Biochemist: The target is an IS630 family transposase from Hymenobacter: MEQVLDLYEQPYDADYPVVCLDESPKQLLDYEHFVTSTGQRCRDSAYVRRGVVELFVATEPLRGWRCLSVETDHKAATWVHFVARQLDTTYRAAKKVRWVMDNLSTHKLSFFYAHFPPAVAQAYVQRMEIVYTPAHGSWLNMAEIEFSVLSRQVLDQPFTTTEQVRRVVAQWQDRQNARPKPRNWQFKTADARIKLVKLYPTI

Our starting binder is a nanobody: QWQLVESGGGLVQAGGSLRLSCTASGFTLSTFHVGWYRQTAGNEREWVAFITAGDKTYYADSVKGRFTISRDNAKNTVYLQMNSLKPEDTAVYYCAAQDYDTGKSSWGQGTPVTVSS

Structural biologist: All the structures and binding outcomes here are computed predictions, not measurements.

Biochemist: Binder Gln98, in CDR3, hydrogen-bonds to the backbone of target His115. Does p.Gln98Met improve predicted binding, or is it a liability?

Structural biologist: Neither; it's predicted to be about neutral, so the starting design stays our reference. Methionine gives up the bond and rests against target His81 and Phe116. That packing probably makes up for the loss.

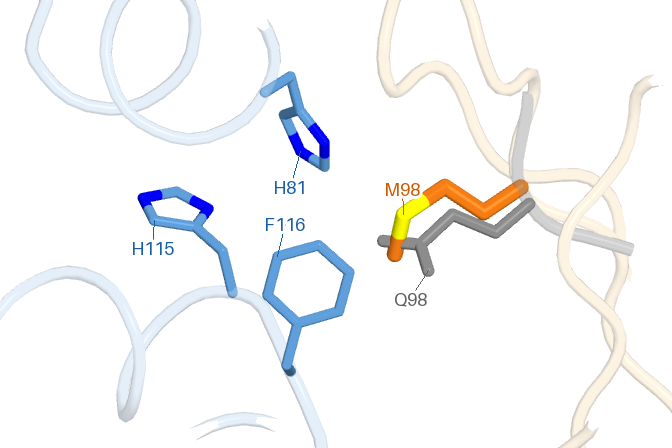
The p.Gln98Met swap, with the old side chain gray, the new one orange, and target His81, His115 and Phe116 blue. Only one of the repeated predictions is pictured each time, with dashes for its possible hydrogen bonds; the text counts only contacts that most of the models share.

Biochemist: Binder His33 in CDR1 grazes target Asp88, Phe116 and Tyr124, and Gly54 in CDR2 grazes target Arg92. Our Tyr58 lies against target Val120 and Ala123, while our Asp101 salt-bridges target Arg85. If we make p.His33Leu + p.Gly54Ala + p.Tyr58Val + p.Asp101Leu, do we lose predicted affinity?

Structural biologist: Yes, predicted affinity falls sharply. No reliable binding arrangement emerges. Losing aromatic packing and a salt bridge together may be too much, but no single swap can be blamed.

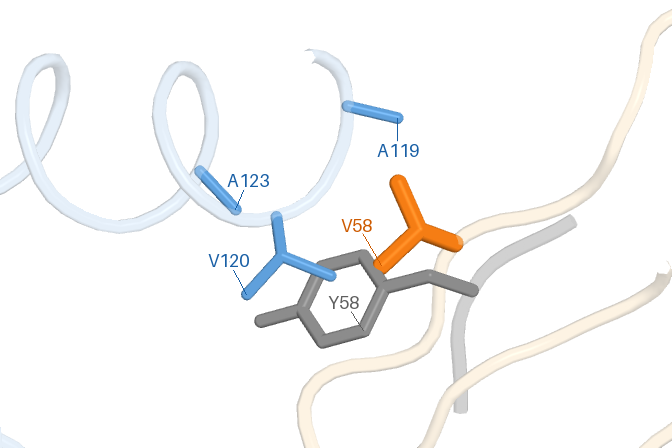
The p.Tyr58Val swap beside target Ala119, Val120 and Ala123.

Biochemist: Take binder positions 54, 58 and 98 again, plus Gly103, which skims target His81. Does p.Gly54Gln + p.Tyr58Thr + p.Gln98Tyr + p.Gly103Tyr make this a better binder in the model?

Structural biologist: No, a far worse one is predicted, and its placement is uncertain. Perhaps the added CDR3 rings crowd the interface while threonine covers less surface at 58.

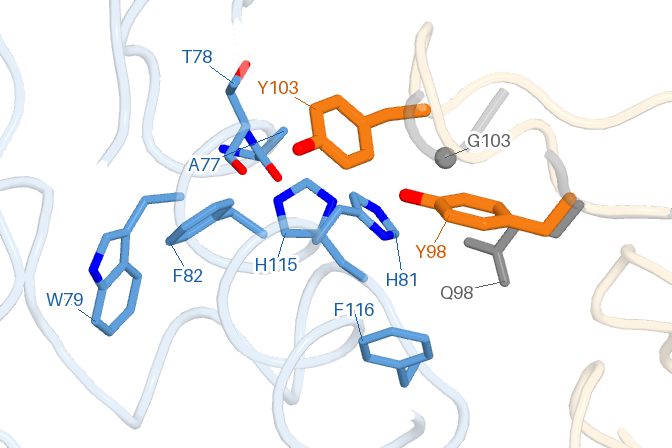
The p.Gly103Tyr + p.Gln98Tyr swaps laid onto the earlier pose, near target His81, His115 and Phe116.

Biochemist: Binder Phe50, in CDR2, covers target Phe116, Pro117 and Val120, and our Tyr100 leans on target Arg85. Does p.Phe50Val + p.Tyr100Thr + p.Gly103Asp improve modelled binding, or is it a liability?

Structural biologist: It's a large predicted liability, with no trustworthy complex to inspect. Valine may be too small for that hydrophobic patch, though the other swaps could also contribute.

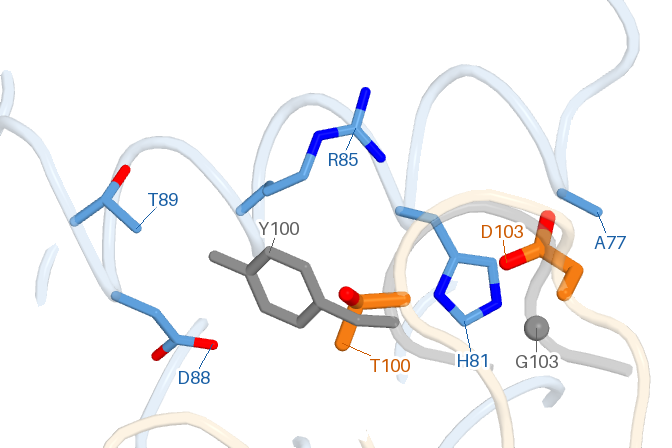
The p.Tyr100Thr + p.Gly103Asp swaps laid onto the earlier pose, near target Ala77, His81 and Arg85.

Biochemist: Binder Asp55 and Lys56, in CDR2, have no consistent partners, unlike our salt-bridging Asp101. If we make p.Asp55Gly + p.Lys56Tyr + p.Asp101Gly, do we lose computed affinity?

Structural biologist: No, computed affinity is roughly kept, and the reference stands. The salt bridge goes, but our Tyr56 meets target Asp88 and Arg92, and our Thr52 also settles against that aspartate. These contacts may compensate.

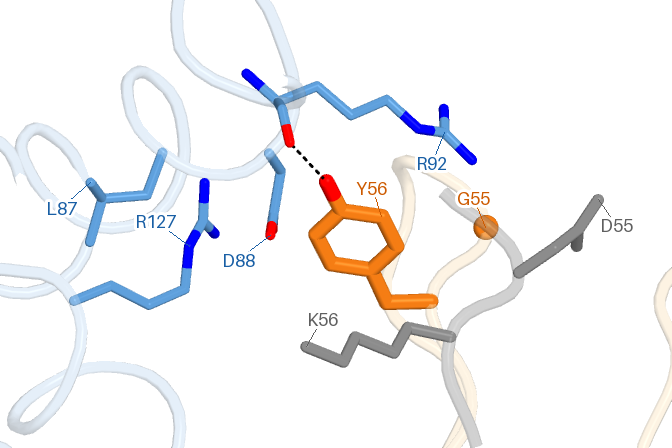
The p.Lys56Tyr + p.Asp55Gly swaps beside target Asp88, Arg92 and Arg127.

Biochemist: Binder Gly54 only brushes target Arg92. Does p.Gly54Tyr make this a better binder in the predictions?

Structural biologist: Yes, it's predicted to be far better, and becomes the reference. The tyrosine lies against target Asp88 and Thr89 and makes a backbone hydrogen bond with target Arg92. Our Tyr100 gains a backbone bond with target Arg85 too. The ring likely fills space that glycine leaves empty.

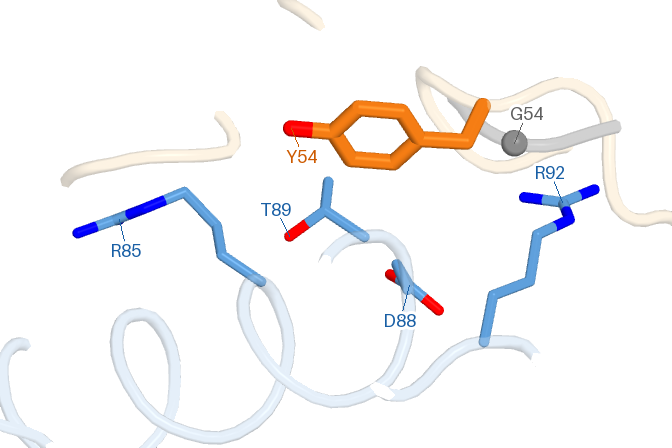
The p.Gly54Tyr swap beside target Arg85, Asp88, Thr89 and Arg92.

Biochemist: Binder Lys56 now sits near another positive charge, target Arg127. Does p.Lys56Ser improve predicted binding, or is it a liability?

Structural biologist: It's a predicted liability. Serine hydrogen-bonds to target Asp88, and our framework Trp47 reaches target Val120, but our Tyr100 loses its backbone bond with target Arg85. That loss may outweigh the relief from repulsion.

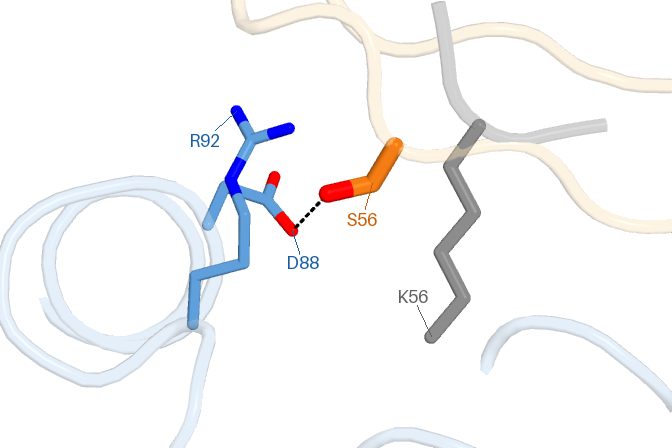
The p.Lys56Ser swap beside target Asp88 and Arg92.

Biochemist: Binder Asp99 skims target His81, while our Tyr54, Tyr58 and Asp101 hold the contacts described. If we make p.Tyr54Gly + p.Tyr58Trp + p.Asp99Glu + p.Asp101Asn, do we lose modelled affinity?

Structural biologist: Yes, modelled affinity drops steeply. Our Trp58 and Glu99 keep their predecessors' partners, and our Asn101 trades the salt bridge for packing against target Glu71. Our Gly54 holds nothing steadily, so removing that useful ring probably explains much of the drop.

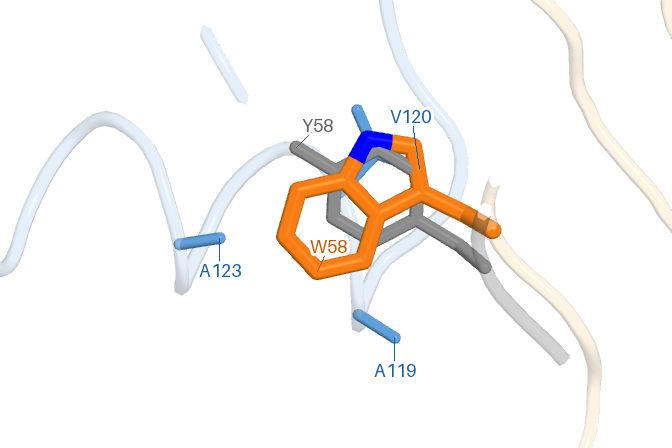
The p.Tyr58Trp swap beside target Ala119, Val120 and Ala123.

Biochemist: Binder Thr52 lightly touches target Tyr124, and our Thr102 grazes target Ala77 and His81. Revisiting our His33 and Gln98 as well, does p.His33Ser + p.Thr52Asn + p.Gln98Tyr + p.Thr102Tyr give a better predicted binder?

Structural biologist: No, a much worse one is predicted, with no dependable docking. Both variants with tyrosine at 98 fare badly, which hints at limited room, although neither isolates it.

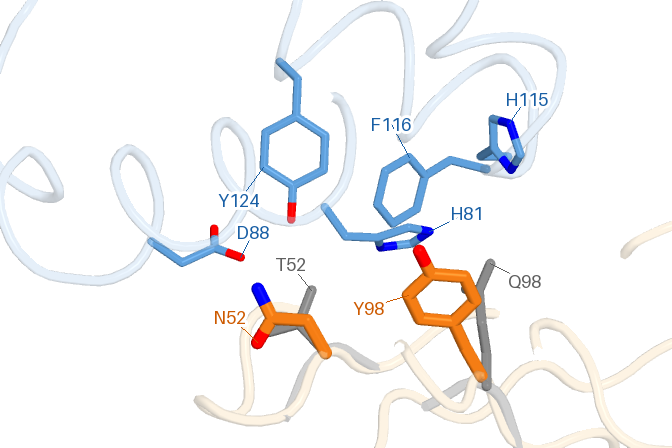
The p.Gln98Tyr + p.Thr52Asn swaps laid onto the earlier pose, near target His115, Phe116 and Tyr124.

Biochemist: Does p.Thr102Tyr alone, replacing that lightly engaged CDR3 threonine, improve computed binding, or is it a liability?

Structural biologist: It's computed to be a liability. The ring meets target Ala77, and our His33 and Trp47 gain packing, but our Tyr100 again loses its backbone bond. The extra bulk may nudge the loop out of position.

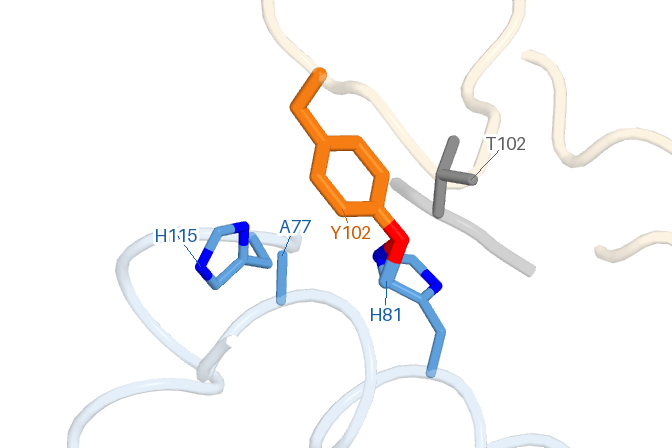
The p.Thr102Tyr swap near target Ala77, His81 and His115, with the old binder laid onto the new pose.

Biochemist: Binder Tyr100 and Asp101 both engage target Arg85, and our Lys56 remains near target Arg127. If we make p.Lys56Ser + p.Tyr100Arg + p.Asp101Arg, do we lose predicted affinity?

Structural biologist: No, we're predicted to gain it, and this becomes the reference. Our Ser56 just brushes target Arg92, and our Arg100 keeps the backbone bond. Our Arg101 salt-bridges target Glu71 and hydrogen-bonds to target Ser69, despite nearby positive charges on target Arg85 and Arg166. Since the serine swap alone hurts, the arginines plausibly supply the benefit.

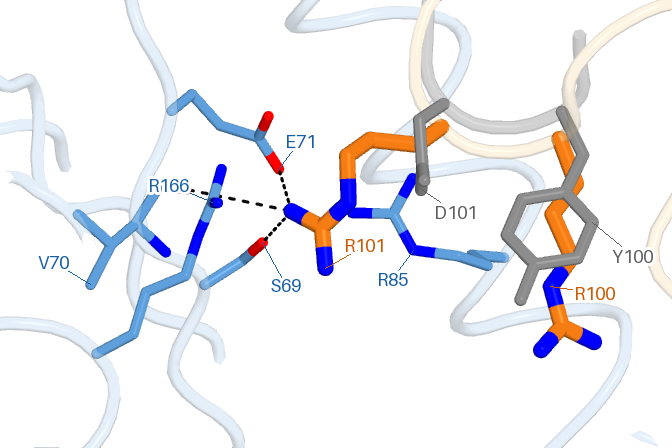
The p.Asp101Arg + p.Tyr100Arg swaps beside target Ser69, Glu71, Arg85 and Arg166.

Biochemist: Binder Thr52 still grazes target Tyr124, our Tyr58 covers target Val120 and Ala123, and our Gln98 bonds to target His115. Does p.Thr52Pro + p.Tyr58Phe + p.Gln98Arg make a better binder in the model?

Structural biologist: No, the model predicts a far worse one. Our Phe58 adds target Tyr124, and our Arg98 bonds to the backbone of target Ala114 instead. However, binder positions 54 and 100 lose their backbone bonds. Proline may distort CDR2, or arginine may displace CDR3.

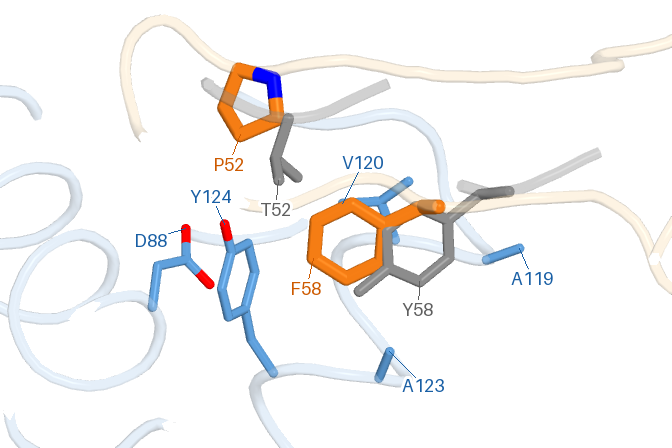
The p.Tyr58Phe + p.Thr52Pro swaps beside target Asp88, Val120, Ala123 and Tyr124.

Biochemist: Binder Thr102 still skims target Ala77 and His81. Does p.Thr102Val improve predicted binding, or is it a liability?

Structural biologist: It's a predicted liability. Valine makes only glancing contacts, and although our Thr52 gains a bond to target Asp88, our Arg100 loses its bond with target Arg85. Valine is about threonine's size, so bulk alone cannot explain both results here. A small polar residue may suit this loop best.

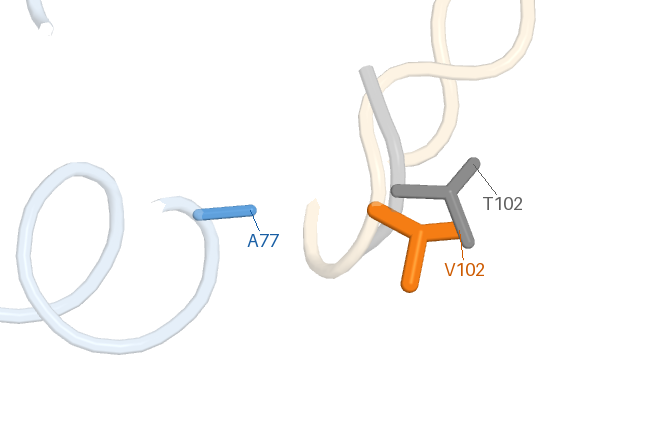
The p.Thr102Val swap near target Ala77, with the old binder laid onto the new pose.

Biochemist: Binder Ser56 brushes target Arg92, our Tyr58 covers its hydrophobic patch, and our Tyr59 has no stable partner. If we make p.Ser56Lys + p.Tyr58Lys + p.Tyr59Lys, do we lose computed affinity?

Structural biologist: Yes, computed affinity falls. Our Lys56 approaches target Arg127, our Lys58 retains only target Val120, and our Lys59 stays unengaged. The bond between our Tyr54 and target Arg92 also goes. Repulsion and thinner packing are plausible causes.

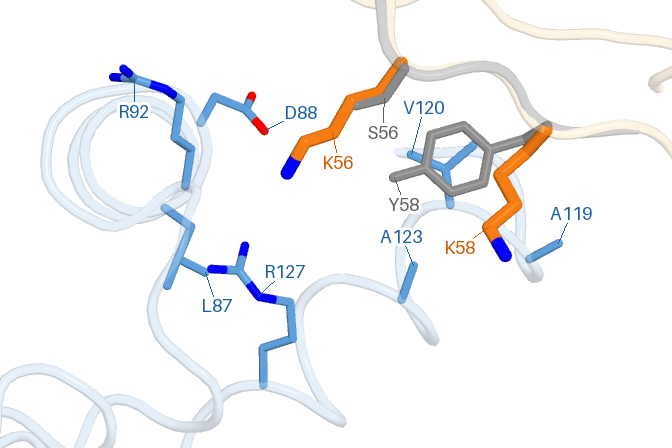
The p.Tyr58Lys + p.Ser56Lys swaps beside target Arg92, Val120, Ala123 and Arg127.

Biochemist: Binder Phe32 and Asp55 lack steady contacts, while our Tyr54 engages target Asp88, Thr89 and Arg92. Changing our Tyr58 too, does p.Phe32Tyr + p.Tyr54Trp + p.Asp55Gly + p.Tyr58Phe give a better predicted binder?

Structural biologist: Yes, it's predicted to, and it becomes the reference. The binder shifts. Our Trp54 spreads over target His81, Ala84, Arg85 and Asp88, hydrogen-bonding to the aspartate. Our Phe58 adds target Tyr124, and our His33 bonds to target His81 and meets target Phe116. Binder positions 32 and 55 remain unengaged. Broader aromatic packing seems to outweigh losing our Arg100 backbone bond and Arg101 salt bridge, though no swap earns sole credit.

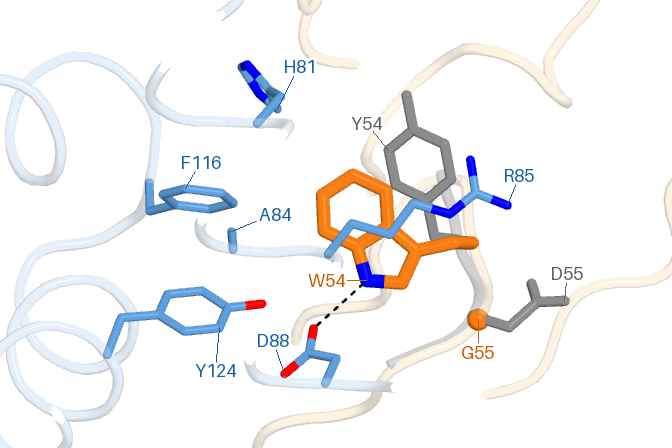
The p.Tyr54Trp + p.Asp55Gly swaps near target His81, Ala84, Arg85 and Asp88, with the old binder laid onto the new pose.

Biochemist: Binder Trp54 holds that helix, our Phe50 covers target Phe116, Pro117 and Val120, and our Thr102 now lacks a steady partner. Does p.Phe50Lys + p.Trp54Glu + p.Thr102Asn improve modelled binding, or is it a liability?

Structural biologist: It's a severe predicted liability, and the binder finds no convincing position. Lysine would put charge on a hydrophobic patch, and glutamate could repel target Asp88, but both explanations are inferences.

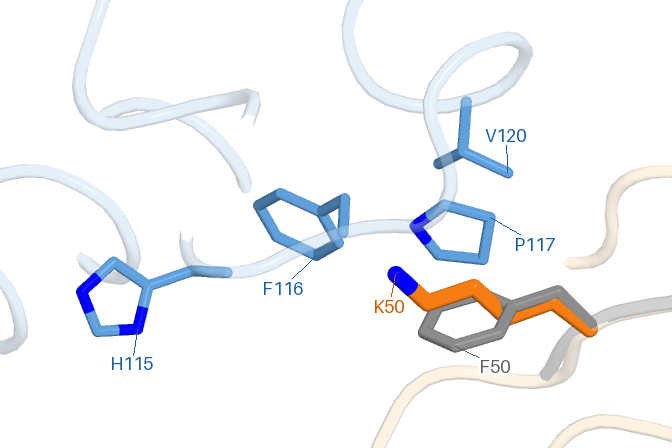
The p.Phe50Lys swap laid onto the earlier pose, near target Phe116, Pro117 and Val120.

Biochemist: Binder His33 and Phe58 have those added contacts. Our Thr52 grazes target Asp88, Phe116 and Tyr124, and our Arg101 grazes target Ala77 and His115. If we make p.His33Phe + p.Thr52Gln + p.Phe58Trp + p.Arg101Gln, do we lose predicted affinity?

Structural biologist: Yes, predicted affinity falls. Our Gln52 and Gln101 bond to target Tyr124 and Thr72 respectively, and our Trp58 keeps the same partners. But our Phe33 retains only packing against target His81, our Trp47 loses target Ala119, and our Phe50 loses target Val120. The new bonds apparently cannot repay those losses.

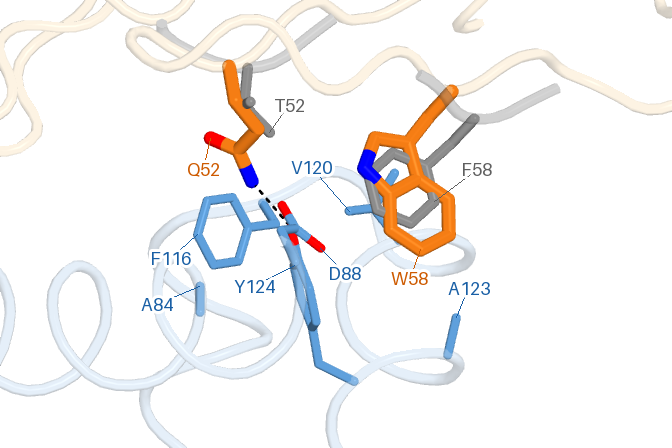
The p.Phe58Trp + p.Thr52Gln swaps beside target Phe116, Val120, Ala123 and Tyr124.

Biochemist: Which design comes out best overall?

Structural biologist: The current reference, predicted to bind far better than the start and with a confidently modelled interface. It carries p.Phe32Tyr + p.Gly54Trp + p.Asp55Gly + p.Lys56Ser + p.Tyr58Phe + p.Tyr100Arg + p.Asp101Arg.

Its sequence is: QWQLVESGGGLVQAGGSLRLSCTASGFTLSTYHVGWYRQTAGNEREWVAFITAWGSTFYADSVKGRFTISRDNAKNTVYLQMNSLKPEDTAVYYCAAQDRRTGKSSWGQGTPVTVSS

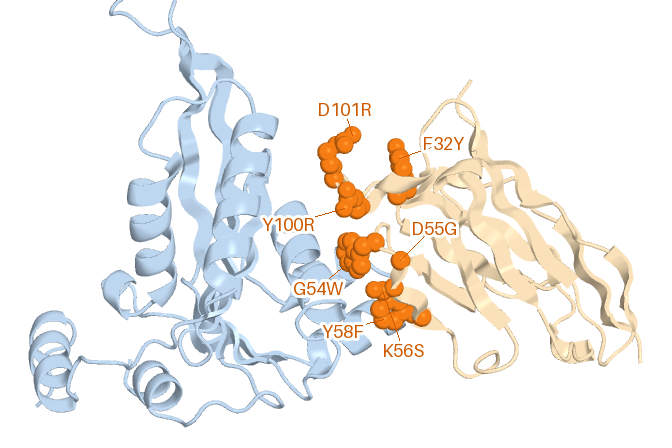
The final complex, with the target pale blue, the binder pale orange, and side chains that differ from the start as orange spheres.

Biochemist: So what does this target want from a binder?

Structural biologist: The predictions favor aromatic coverage of two patches. Binder Trp47, Phe50 and Phe58 cover the largely hydrophobic stretch from target Phe116 to Tyr124. A large ring at binder position 54 covers the helix around target Asp88, and tyrosine there is the only swap that helps when made alone.

Polar residues complete the modelled interface. Our His33 bonds to target His81, which our Arg100 also leans on, and our Ser56 bonds to target Asp88, though serine is favored only in combination. Our Gln98 bonds to the backbone of target His115, with methionine a comparable option in the starting design.

The predictions favor keeping threonine at 102 over tyrosine or valine. More tentatively, because the swaps come in groups, they argue against small or charged residues at 50, 54 and 58, proline at 52, and tyrosine or arginine at 98. They favor a new contact only when it is worth more than those it displaces.